A binder for this site on the DUF6593 domain-containing protein from Physalacriaceae has to satisfy two kinds of chemistry at once. The strands display nonpolar side chains among polar ones, while the adjoining loops carry charges and amides that give up water readily only when offered another partner. The binder here is a nanobody (VHH). Every structure, and every gain, loss or tie described below, is a computed estimate and not a measurement.

Target sequence: MDSVLTLVNPSPPIHLEFDRNSLVNAILLKNSQPAYTIRTKQRTASARTDVVYVRTQEVIASIEIKEIFPDVVTIASVNGGNSAKINKWMKEVQLPDKTRVRVIETAYGRYLWKFHVVHRLALYAESNLETPVAYARPVTRTSPLVLVVESEAMSFFDQIIASFIVREKELRAEESKASRSAGMLVAKNPIVGGWLAGV

Starting nanobody: QVQLVESGGALVQPGGSLRLSCAASGFTSDDYMMSWYRQAPGKEREWVAAIITRINSISYEDSVKGRFTISRDDARNTVYLQMNSLKPEDTAVYYCARFDHENNIYLLYWGQGTQVTVSS

A model of the two together, with the target as the first chain:
Amino acid sequence: MDSVLTLVNPSPPIHLEFDRNSLVNAILLKNSQPAYTIRTKQRTASARTDVVYVRTQEVIASIEIKEIFPDVVTIASVNGGNSAKINKWMKEVQLPDKTRVRVIETAYGRYLWKFHVVHRLALYAESNLETPVAYARPVTRTSPLVLVVESEAMSFFDQIIASFIVREKELRAEESKASRSAGMLVAKNPIVGGWLAGV
Amino acid sequence: QVQLVESGGALVQPGGSLRLSCAASGFTSDDYMMSWYRQAPGKEREWVAAIITRINSISYEDSVKGRFTISRDDARNTVYLQMNSLKPEDTAVYYCARFDHENNIYLLYWGQGTQVTVSS
């Protein structure tokens, strides 16, 4: 007979502030201290983005965008730590209301990135589409980009940060394409592989 | 041809002071993070302190707060770690690491390390 008398104060959410509006070269600050870095190395036919834990320099996730071959991710908790195709790891699924979302499989269940009118992107357990376990606070003129992660979701943060980077880059690319298409029917200079530079 | 060179490591008595230097050459960006790490024998490398130039942020690992001070001299392209009130548990090889912004990509570079020994 436990704990109706135990006042469990859940740990507060973790706020990760980006030092700049970049998903490929940024420092993520927790309580004003560097906690993670996002860094990208360009190669001849690919770009590799690593998320690195500052205290140990451990790479917790790697995203590789390839010119010819499928894009891959490497995360210890995915595909036994071997690389996996991004589209196999983050499947696109259509919900009953016709909304298309990206789904990740974790040891703790299935989670989906959905558009949110306030947060832009929010991550939900498939079993609870009302309360996100992670969400963005998008950049404004006066505030930086922040990724907020509920403390219980930190157990799979490696998948959260990697899937956030991928999903936000996709969303930014979609927004740039829509803006240019509205005004640029005659433009012949496609923006090739804008992973490093955004759009 | 970029290079980081640490210096200033020595043998000192408990309660003593040292200043470590990390001299950078070949870097052209003023947008970087410079971190000090240390590695004691048989232990994993651990973060000690960092300075982030773009946002003017300085931060320390809790066990060194109030004893260590990171600073920079832009004219000499050098970052310092002033270590006061040294304890035997501060004994380690100290490394500087620079995450340097270049073409919108942070690049990680390491120095060779400098030995600090705090012992009676």

Numbering runs sequentially along each chain, not by an antibody scheme. At the start, the binder's framework residues Tyr37, Trp47 and Trp110 meet the target loop from Val54 to Gln57. Its Met33 lies on target Ile27 and Pro34, and all three binding loops (CDR1, CDR2 and CDR3) approach target Arg20. Each candidate makes replacements in the incumbent, the best binder so far, and is compared with it.

## Positions 59 and 104

Ser59 in CDR2 rests against target Gln33, and Asn104 in CDR3 makes a backbone hydrogen bond to target Asn25. What follows from changing Ser59 to Phe and Asn104 to Arg?

The candidate scores below the starting design, which remains the incumbent. Phe59 spreads over target Ser32, Gln33 and Pro34, and Arg104 keeps the backbone bond. These contacts do not explain the decline.

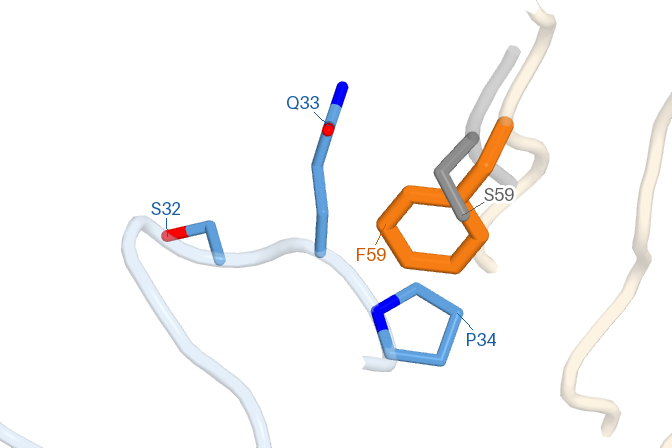
Ser59 to Phe beside target Ser32, Gln33 and Pro34, with the old side chain gray, the new one orange and target residues blue. These views use one predicted model apiece and draw its polar contacts as dashes; only those that persist from model to model count as bonds in the text.

## Positions 54 and 104

Arg54 in CDR2 lies against target Arg20 despite their shared positive charge, while Asn104 bonds through its backbone to target Asn25. How does the binder respond to Arg54 to Ser with Asn104 to Gly?

The pair is strongly disfavored by the calculation and is dropped. No reliable pose emerges, so new contacts cannot be assigned. Lost packing or a more flexible CDR3 may outweigh any relief of charge repulsion.

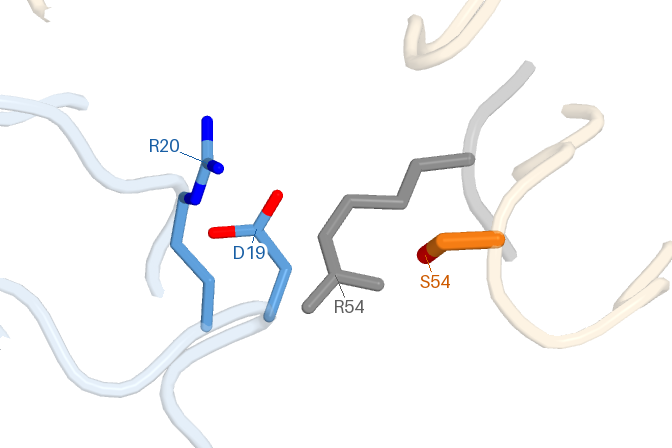
Arg54 to Ser, shown with target Asp19 and Arg20.

## Positions 99 and 108

In CDR3, Phe99 covers target Thr37, and Leu108 only grazes target Arg39 and Gln57. What happens with two small polar replacements, Phe99 to Thr and Leu108 to Ser?

This candidate scores below the incumbent. Ser108 gains a hydrogen bond to target Arg39, but Thr99 finds no lasting partner. The new bond probably does not repay the loss of nonpolar surface.

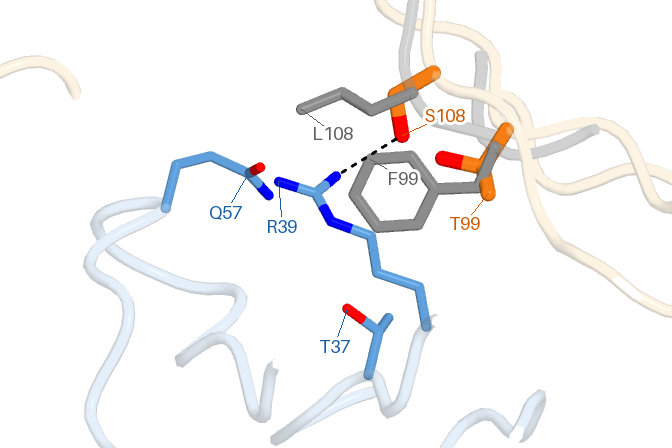
Phe99 to Thr and Leu108 to Ser, with target Thr37, Arg39 and Gln57.

## Position 105

Ile105 in CDR3 brushes target Asn25, Thr40, Lys41 and Gln42. What is the effect of removing its side chain, Ile105 to Gly?

The replacement is favored by the calculation, and the candidate becomes the incumbent. Gly105 makes no consistent contact, but binder His101 gains a hydrogen bond to target Asn25. Glycine may act indirectly, letting this version of the loop settle differently.

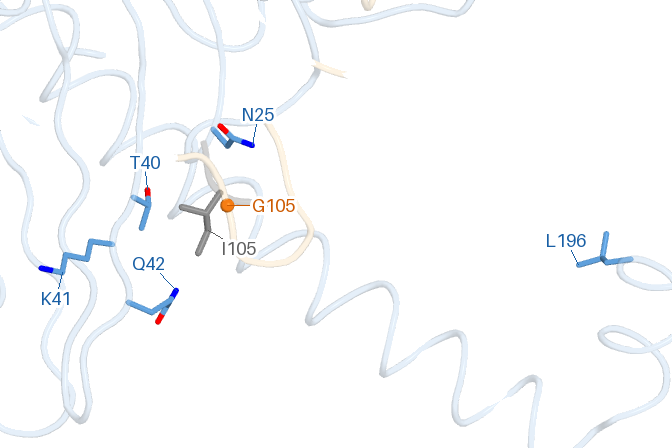
Ile105 to Gly, with target Asn25, Thr40, Lys41 and Gln42.

## Arginines at 101 and 106

His101 in CDR3 packs against and hydrogen-bonds to target Arg20 and Asn25, while Tyr106 lies on target Asn25 and Arg39. How do His101 to Arg and Tyr106 to Arg fare?

Together they score far below the incumbent, and the binder cannot be placed with confidence. Repulsion is a plausible cause, since both replacements put positive charge where the loop faced target arginines.

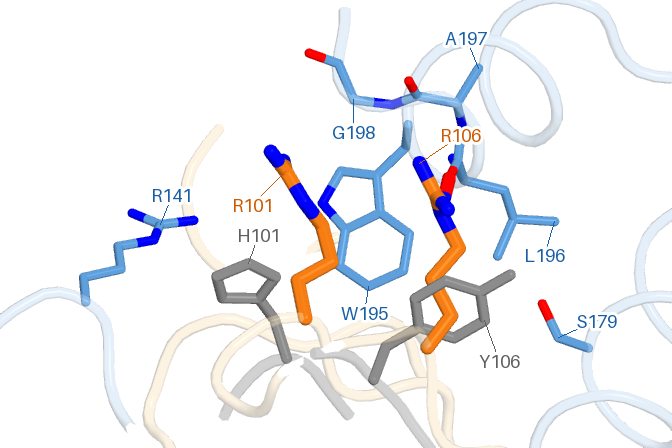
His101 to Arg and Tyr106 to Arg, with the old binder laid onto the new pose near target Arg141, Ser179 and Trp195.

## Positions 52 and 106

Ile52 in CDR2 touches target Ile27, and Tyr106 still covers target Asn25 and Arg39. Where does a candidate with Ile52 to Val and Tyr106 to Asn land?

It scores below the incumbent. Val52 reaches target Ile27 and Pro34, but Asn106 scarcely meets the tyrosine's former partners. Binder Ser57 gains a hydrogen bond to the backbone of target Ser32, while binder Trp47 loses its packing on target Pro34 and Val54. Thinner packing at positions 47 and 106 is a likely cost.

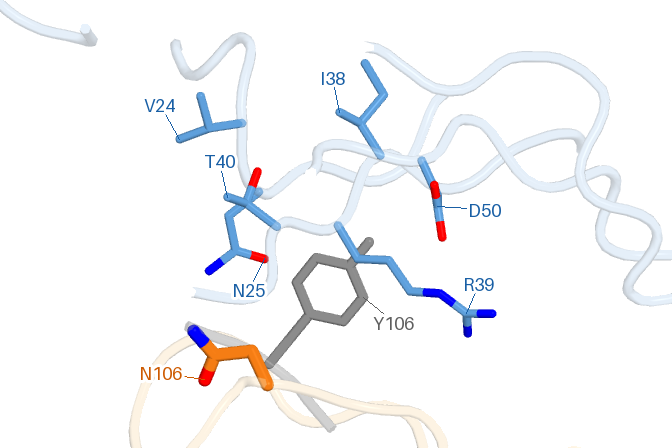
Tyr106 to Asn, with target Asn25, Ile38, Arg39 and Thr40.

## Tyrosine at 101, leucine at 106

The incumbent has His101 against target Arg20 and Asn25, and Tyr106 against target Asn25 and Arg39. What comes of His101 to Tyr with Tyr106 to Leu?

The candidate scores above the incumbent, and both replacements are carried forward. Tyr101 hydrogen-bonds to target Asp19 and the backbone of Ile27, and lies against Arg20, Asn25, Ala26 and Ile27. Leu106 contacts target Asn25, Thr37 and Arg39, with a backbone hydrogen bond to Asn25, and binder Leu108 now packs against that same arginine. Tyrosine's longer reach and leucine's fit on the strand may both help, though their shares cannot be separated.

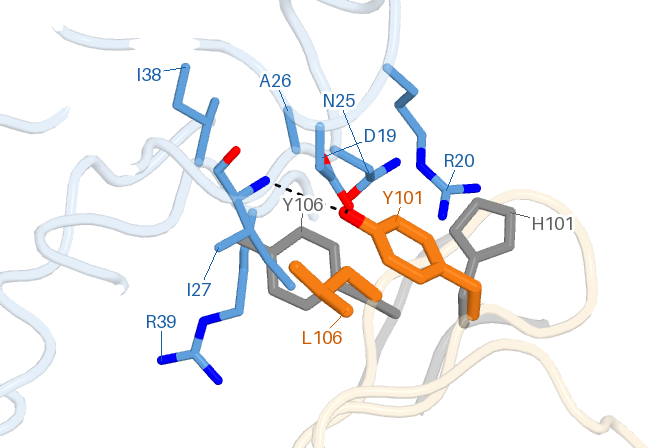
His101 to Tyr and Tyr106 to Leu, with target Asp19, Arg20, Asn25, Ile27 and Arg39.

## Position 106

Leu106 now sits on target Asn25, Thr37 and Arg39. How does a negative charge, Leu106 to Asp, suit this spot?

It is disfavored by the calculation, so leucine stays. Asp106 forms a salt bridge with target Lys41 in place of leucine's contacts, and binder Tyr101 and Asn104 lose hydrogen bonds to target Ile27 and Asn25, respectively. The charge pair seems to be worth less than the packing and loop arrangement it displaces.

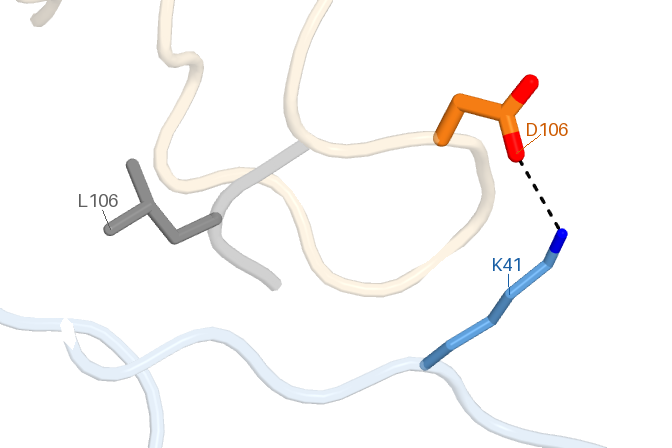
Leu106 to Asp beside target Lys41, with the old binder laid onto the new pose.

## Positions 31 and 101

Asp31 in CDR1 forms a salt bridge with target Arg20, and Tyr101 lies on that arginine while bonding to target Asp19 and Ile27. What do Asp31 to Thr and Tyr101 to Arg do?

The result scores far below the incumbent and has no trustworthy pose. Removing the counter-charge for target Arg20 while placing another arginine nearby probably makes this region repulsive.

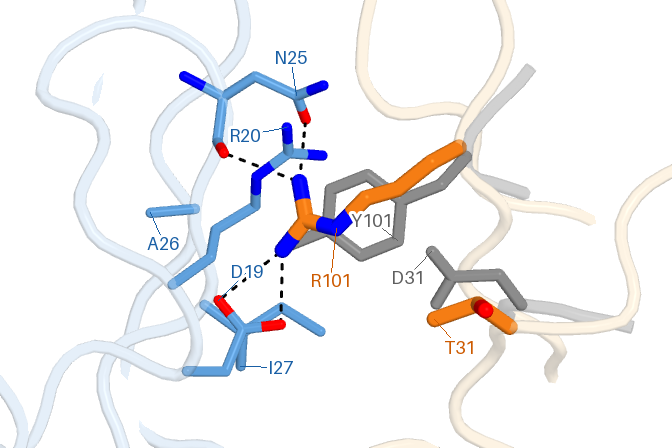
Asp31 to Thr and Tyr101 to Arg, with target Asp19, Arg20, Asn25 and Ile27.

## Positions 33 and 101

Met33 in CDR1 covers target Ile27 and Pro34, and Tyr101 hydrogen-bonds to target Asp19 and the Ile27 backbone. How are Met33 to Phe and Tyr101 to Trp received?

They are heavily disfavored by the calculation. Phe33 extends its contacts to target Thr37 and Val54. Trp101 packs where tyrosine did but makes neither hydrogen bond, and binder Arg54 and Asn104 also lose hydrogen bonds. The added bulk may push polar partners out of alignment.

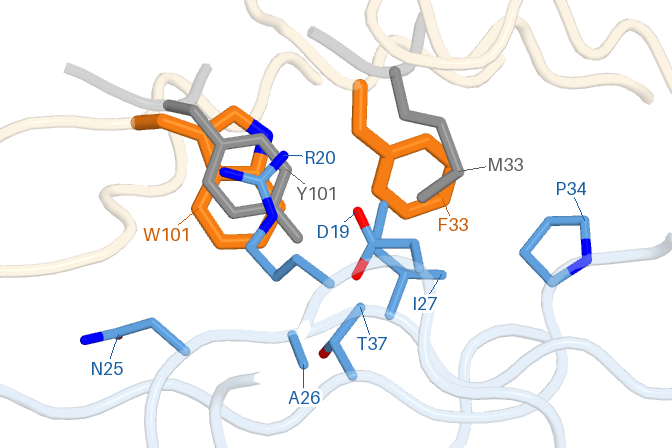
Met33 to Phe and Tyr101 to Trp, with target Asp19, Arg20, Ile27, Pro34 and Thr37.

## Positions 55 and 105

Ile55 in CDR2 only skims target Asp19 and Leu29, as Gly105 does target Asn25. What results from Ile55 to Leu together with Gly105 to Ile, which restores the starting residue?

This candidate scores above the incumbent and takes its place. Both side chains remain peripheral, Leu55 near target Asp19 and Leu29, and Ile105 near target Asn25 and Thr40. Binder Tyr37 and Tyr101 gain packing on target Gln57 and Asp19, respectively, while some packing on target Arg20, Asn25 and Ile27 is lost. The contacts offer no clear explanation. Glycine was favored earlier, so either Leu55 supplies the gain or the preference at 105 depends on its neighbors.

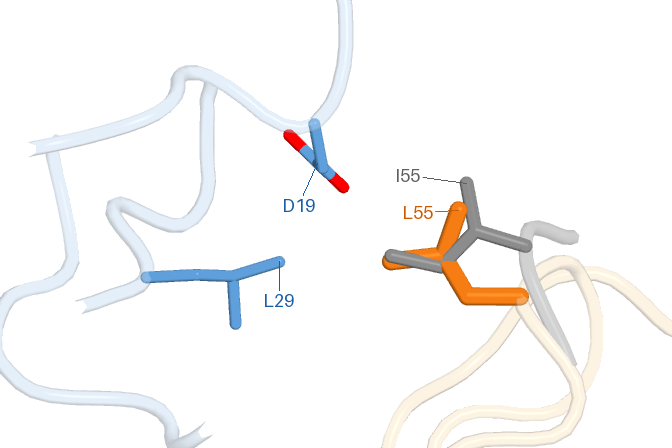
Ile55 to Leu, with target Asp19 and Leu29.

## Positions 105 and 106

Ile105 lightly touches target Asn25 and Thr40, and Leu106 rests on target Asn25, Thr37 and Arg39. How does Ile105 to Gln with Leu106 to Phe compare?

It scores about level with the incumbent, which is retained. Gln105 hydrogen-bonds to the backbone of target Thr40. Phe106 keeps the backbone bond to target Asn25 and packs against Arg20, Asn25, Ala26 and Ile27, while binder Tyr101 loses its bonds to target Asp19 and Ile27. Gains and losses appear to cancel.

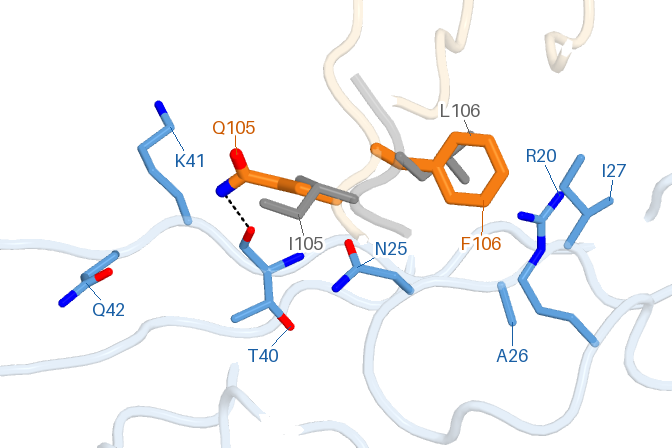
Ile105 to Gln and Leu106 to Phe, with target Arg20, Asn25, Ala26, Ile27 and Thr40.

## Positions 101 and 108

Tyr101 hydrogen-bonds to target Asp19, Arg20 and the Ile27 backbone, while Leu108 leans on target Arg39. What if they trade side chains, Tyr101 to Leu and Leu108 to Tyr?

The exchange scores far below the incumbent, leaving the pose uncertain. A leucine side chain cannot supply tyrosine's hydrogen bonds, which may be the cause, although the larger ring at 108 could also contribute.

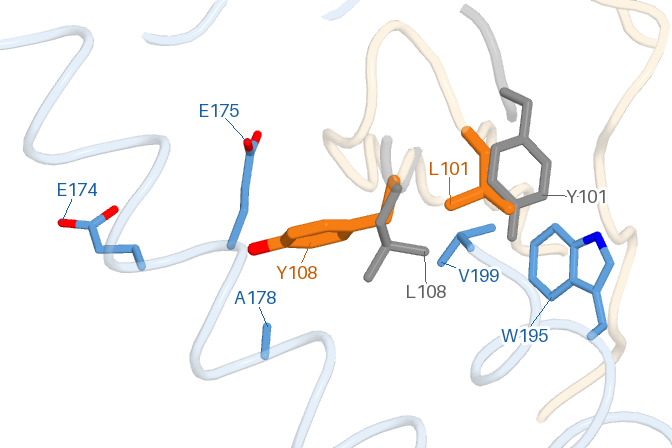
Tyr101 to Leu and Leu108 to Tyr, with the old binder laid onto the new pose near target Glu174, Glu175 and Trp195.

## Positions 31 and 33

Asp31 pairs with target Arg20, and Met33 lies on target Ile27 and Pro34. How does CDR1 take the aromatic replacements Asp31 to Tyr and Met33 to Trp?

This combination is strongly disfavored by the calculation. Trp33 meets the same residues as methionine, but Tyr31 merely brushes target Asp19. Binder Asn104 picks up a hydrogen bond to target Arg20, and binder Trp47 loses its packing on target Pro34 and Val54. Both the missing salt bridge and crowding by Trp33 are plausible causes.

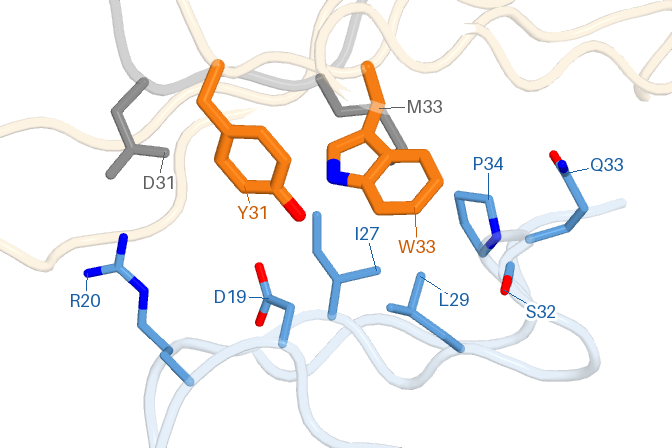
Asp31 to Tyr and Met33 to Trp, with target Asp19, Arg20, Ile27 and Pro34.

## Position 108

Leu108 packs against target Arg39. What does a larger nonpolar side chain, Leu108 to Phe, bring?

The candidate scores below the incumbent. Phe108 contacts target Gln57 instead, and binder Tyr37 loses its hydrogen bonds to target Val54 and Gln57, along with its packing on the latter. The ring seems to displace Tyr37, a cost that new contacts, including a salt bridge from binder Glu44 to target Arg55, apparently do not cover.

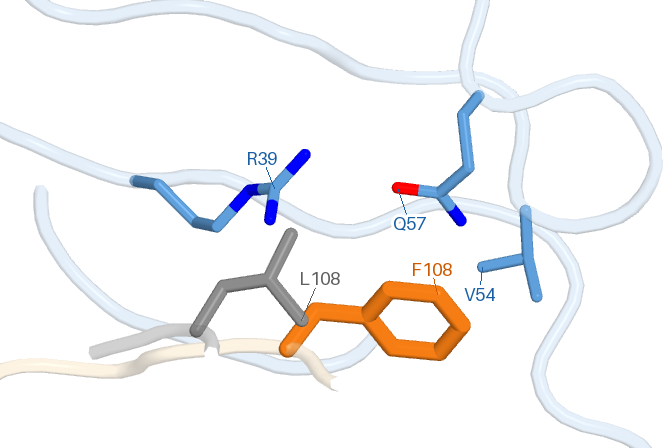
Leu108 to Phe, with target Arg39, Val54 and Gln57.

## The final incumbent

The best design overall comes from the candidate pairing Ile55 to Leu with Gly105 to Ile, and it scores far above the start with a confidently predicted interface. Its net replacements are Ile55 to Leu, His101 to Tyr and Tyr106 to Leu.

Final sequence: QVQLVESGGALVQPGGSLRLSCAASGFTSDDYMMSWYRQAPGKEREWVAAIITRLNSISYEDSVKGRFTISRDDARNTVYLQMNSLKPEDTAVYYCARFDYENNILLLYWGQGTQVTVSS

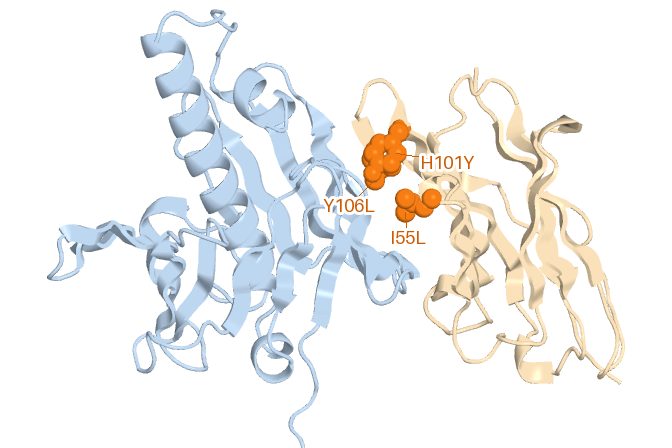
The whole final complex, with the target pale blue, the binder pale orange and the side chains that differ from the start as orange spheres.

## What this target wants

Around target Asp19 and Arg20, the predictions favor matched polar partners: an acid at binder position 31 for the salt bridge, and tyrosine at 101 for combined packing and hydrogen bonding. Over the strands they favor nonpolar side chains, with binder Met33 on target Ile27 and Pro34, Phe99 on target Thr37, and Leu106 and Leu108 against target Arg39. Phenylalanine is also tolerated at 106 alongside Gln105. Binder Tyr37, Trp47, Glu61 and Trp110 hold the target loop from Val54 to Gln57 in the model, although none was itself replaced. Positions 55 and 105 lie at the edge and follow no simple rule.

Single replacements argue against aspartate at 106 and phenylalanine at 108. Paired replacements, where the cause is less certain, argue against adding arginine to CDR3, giving up Asp31 or Arg54, shrinking Phe99, putting an aromatic ring at 33, and using leucine or tryptophan at 101. On this surface, the predictions favor weighing each new contact against the packing and hydrogen bonds it displaces.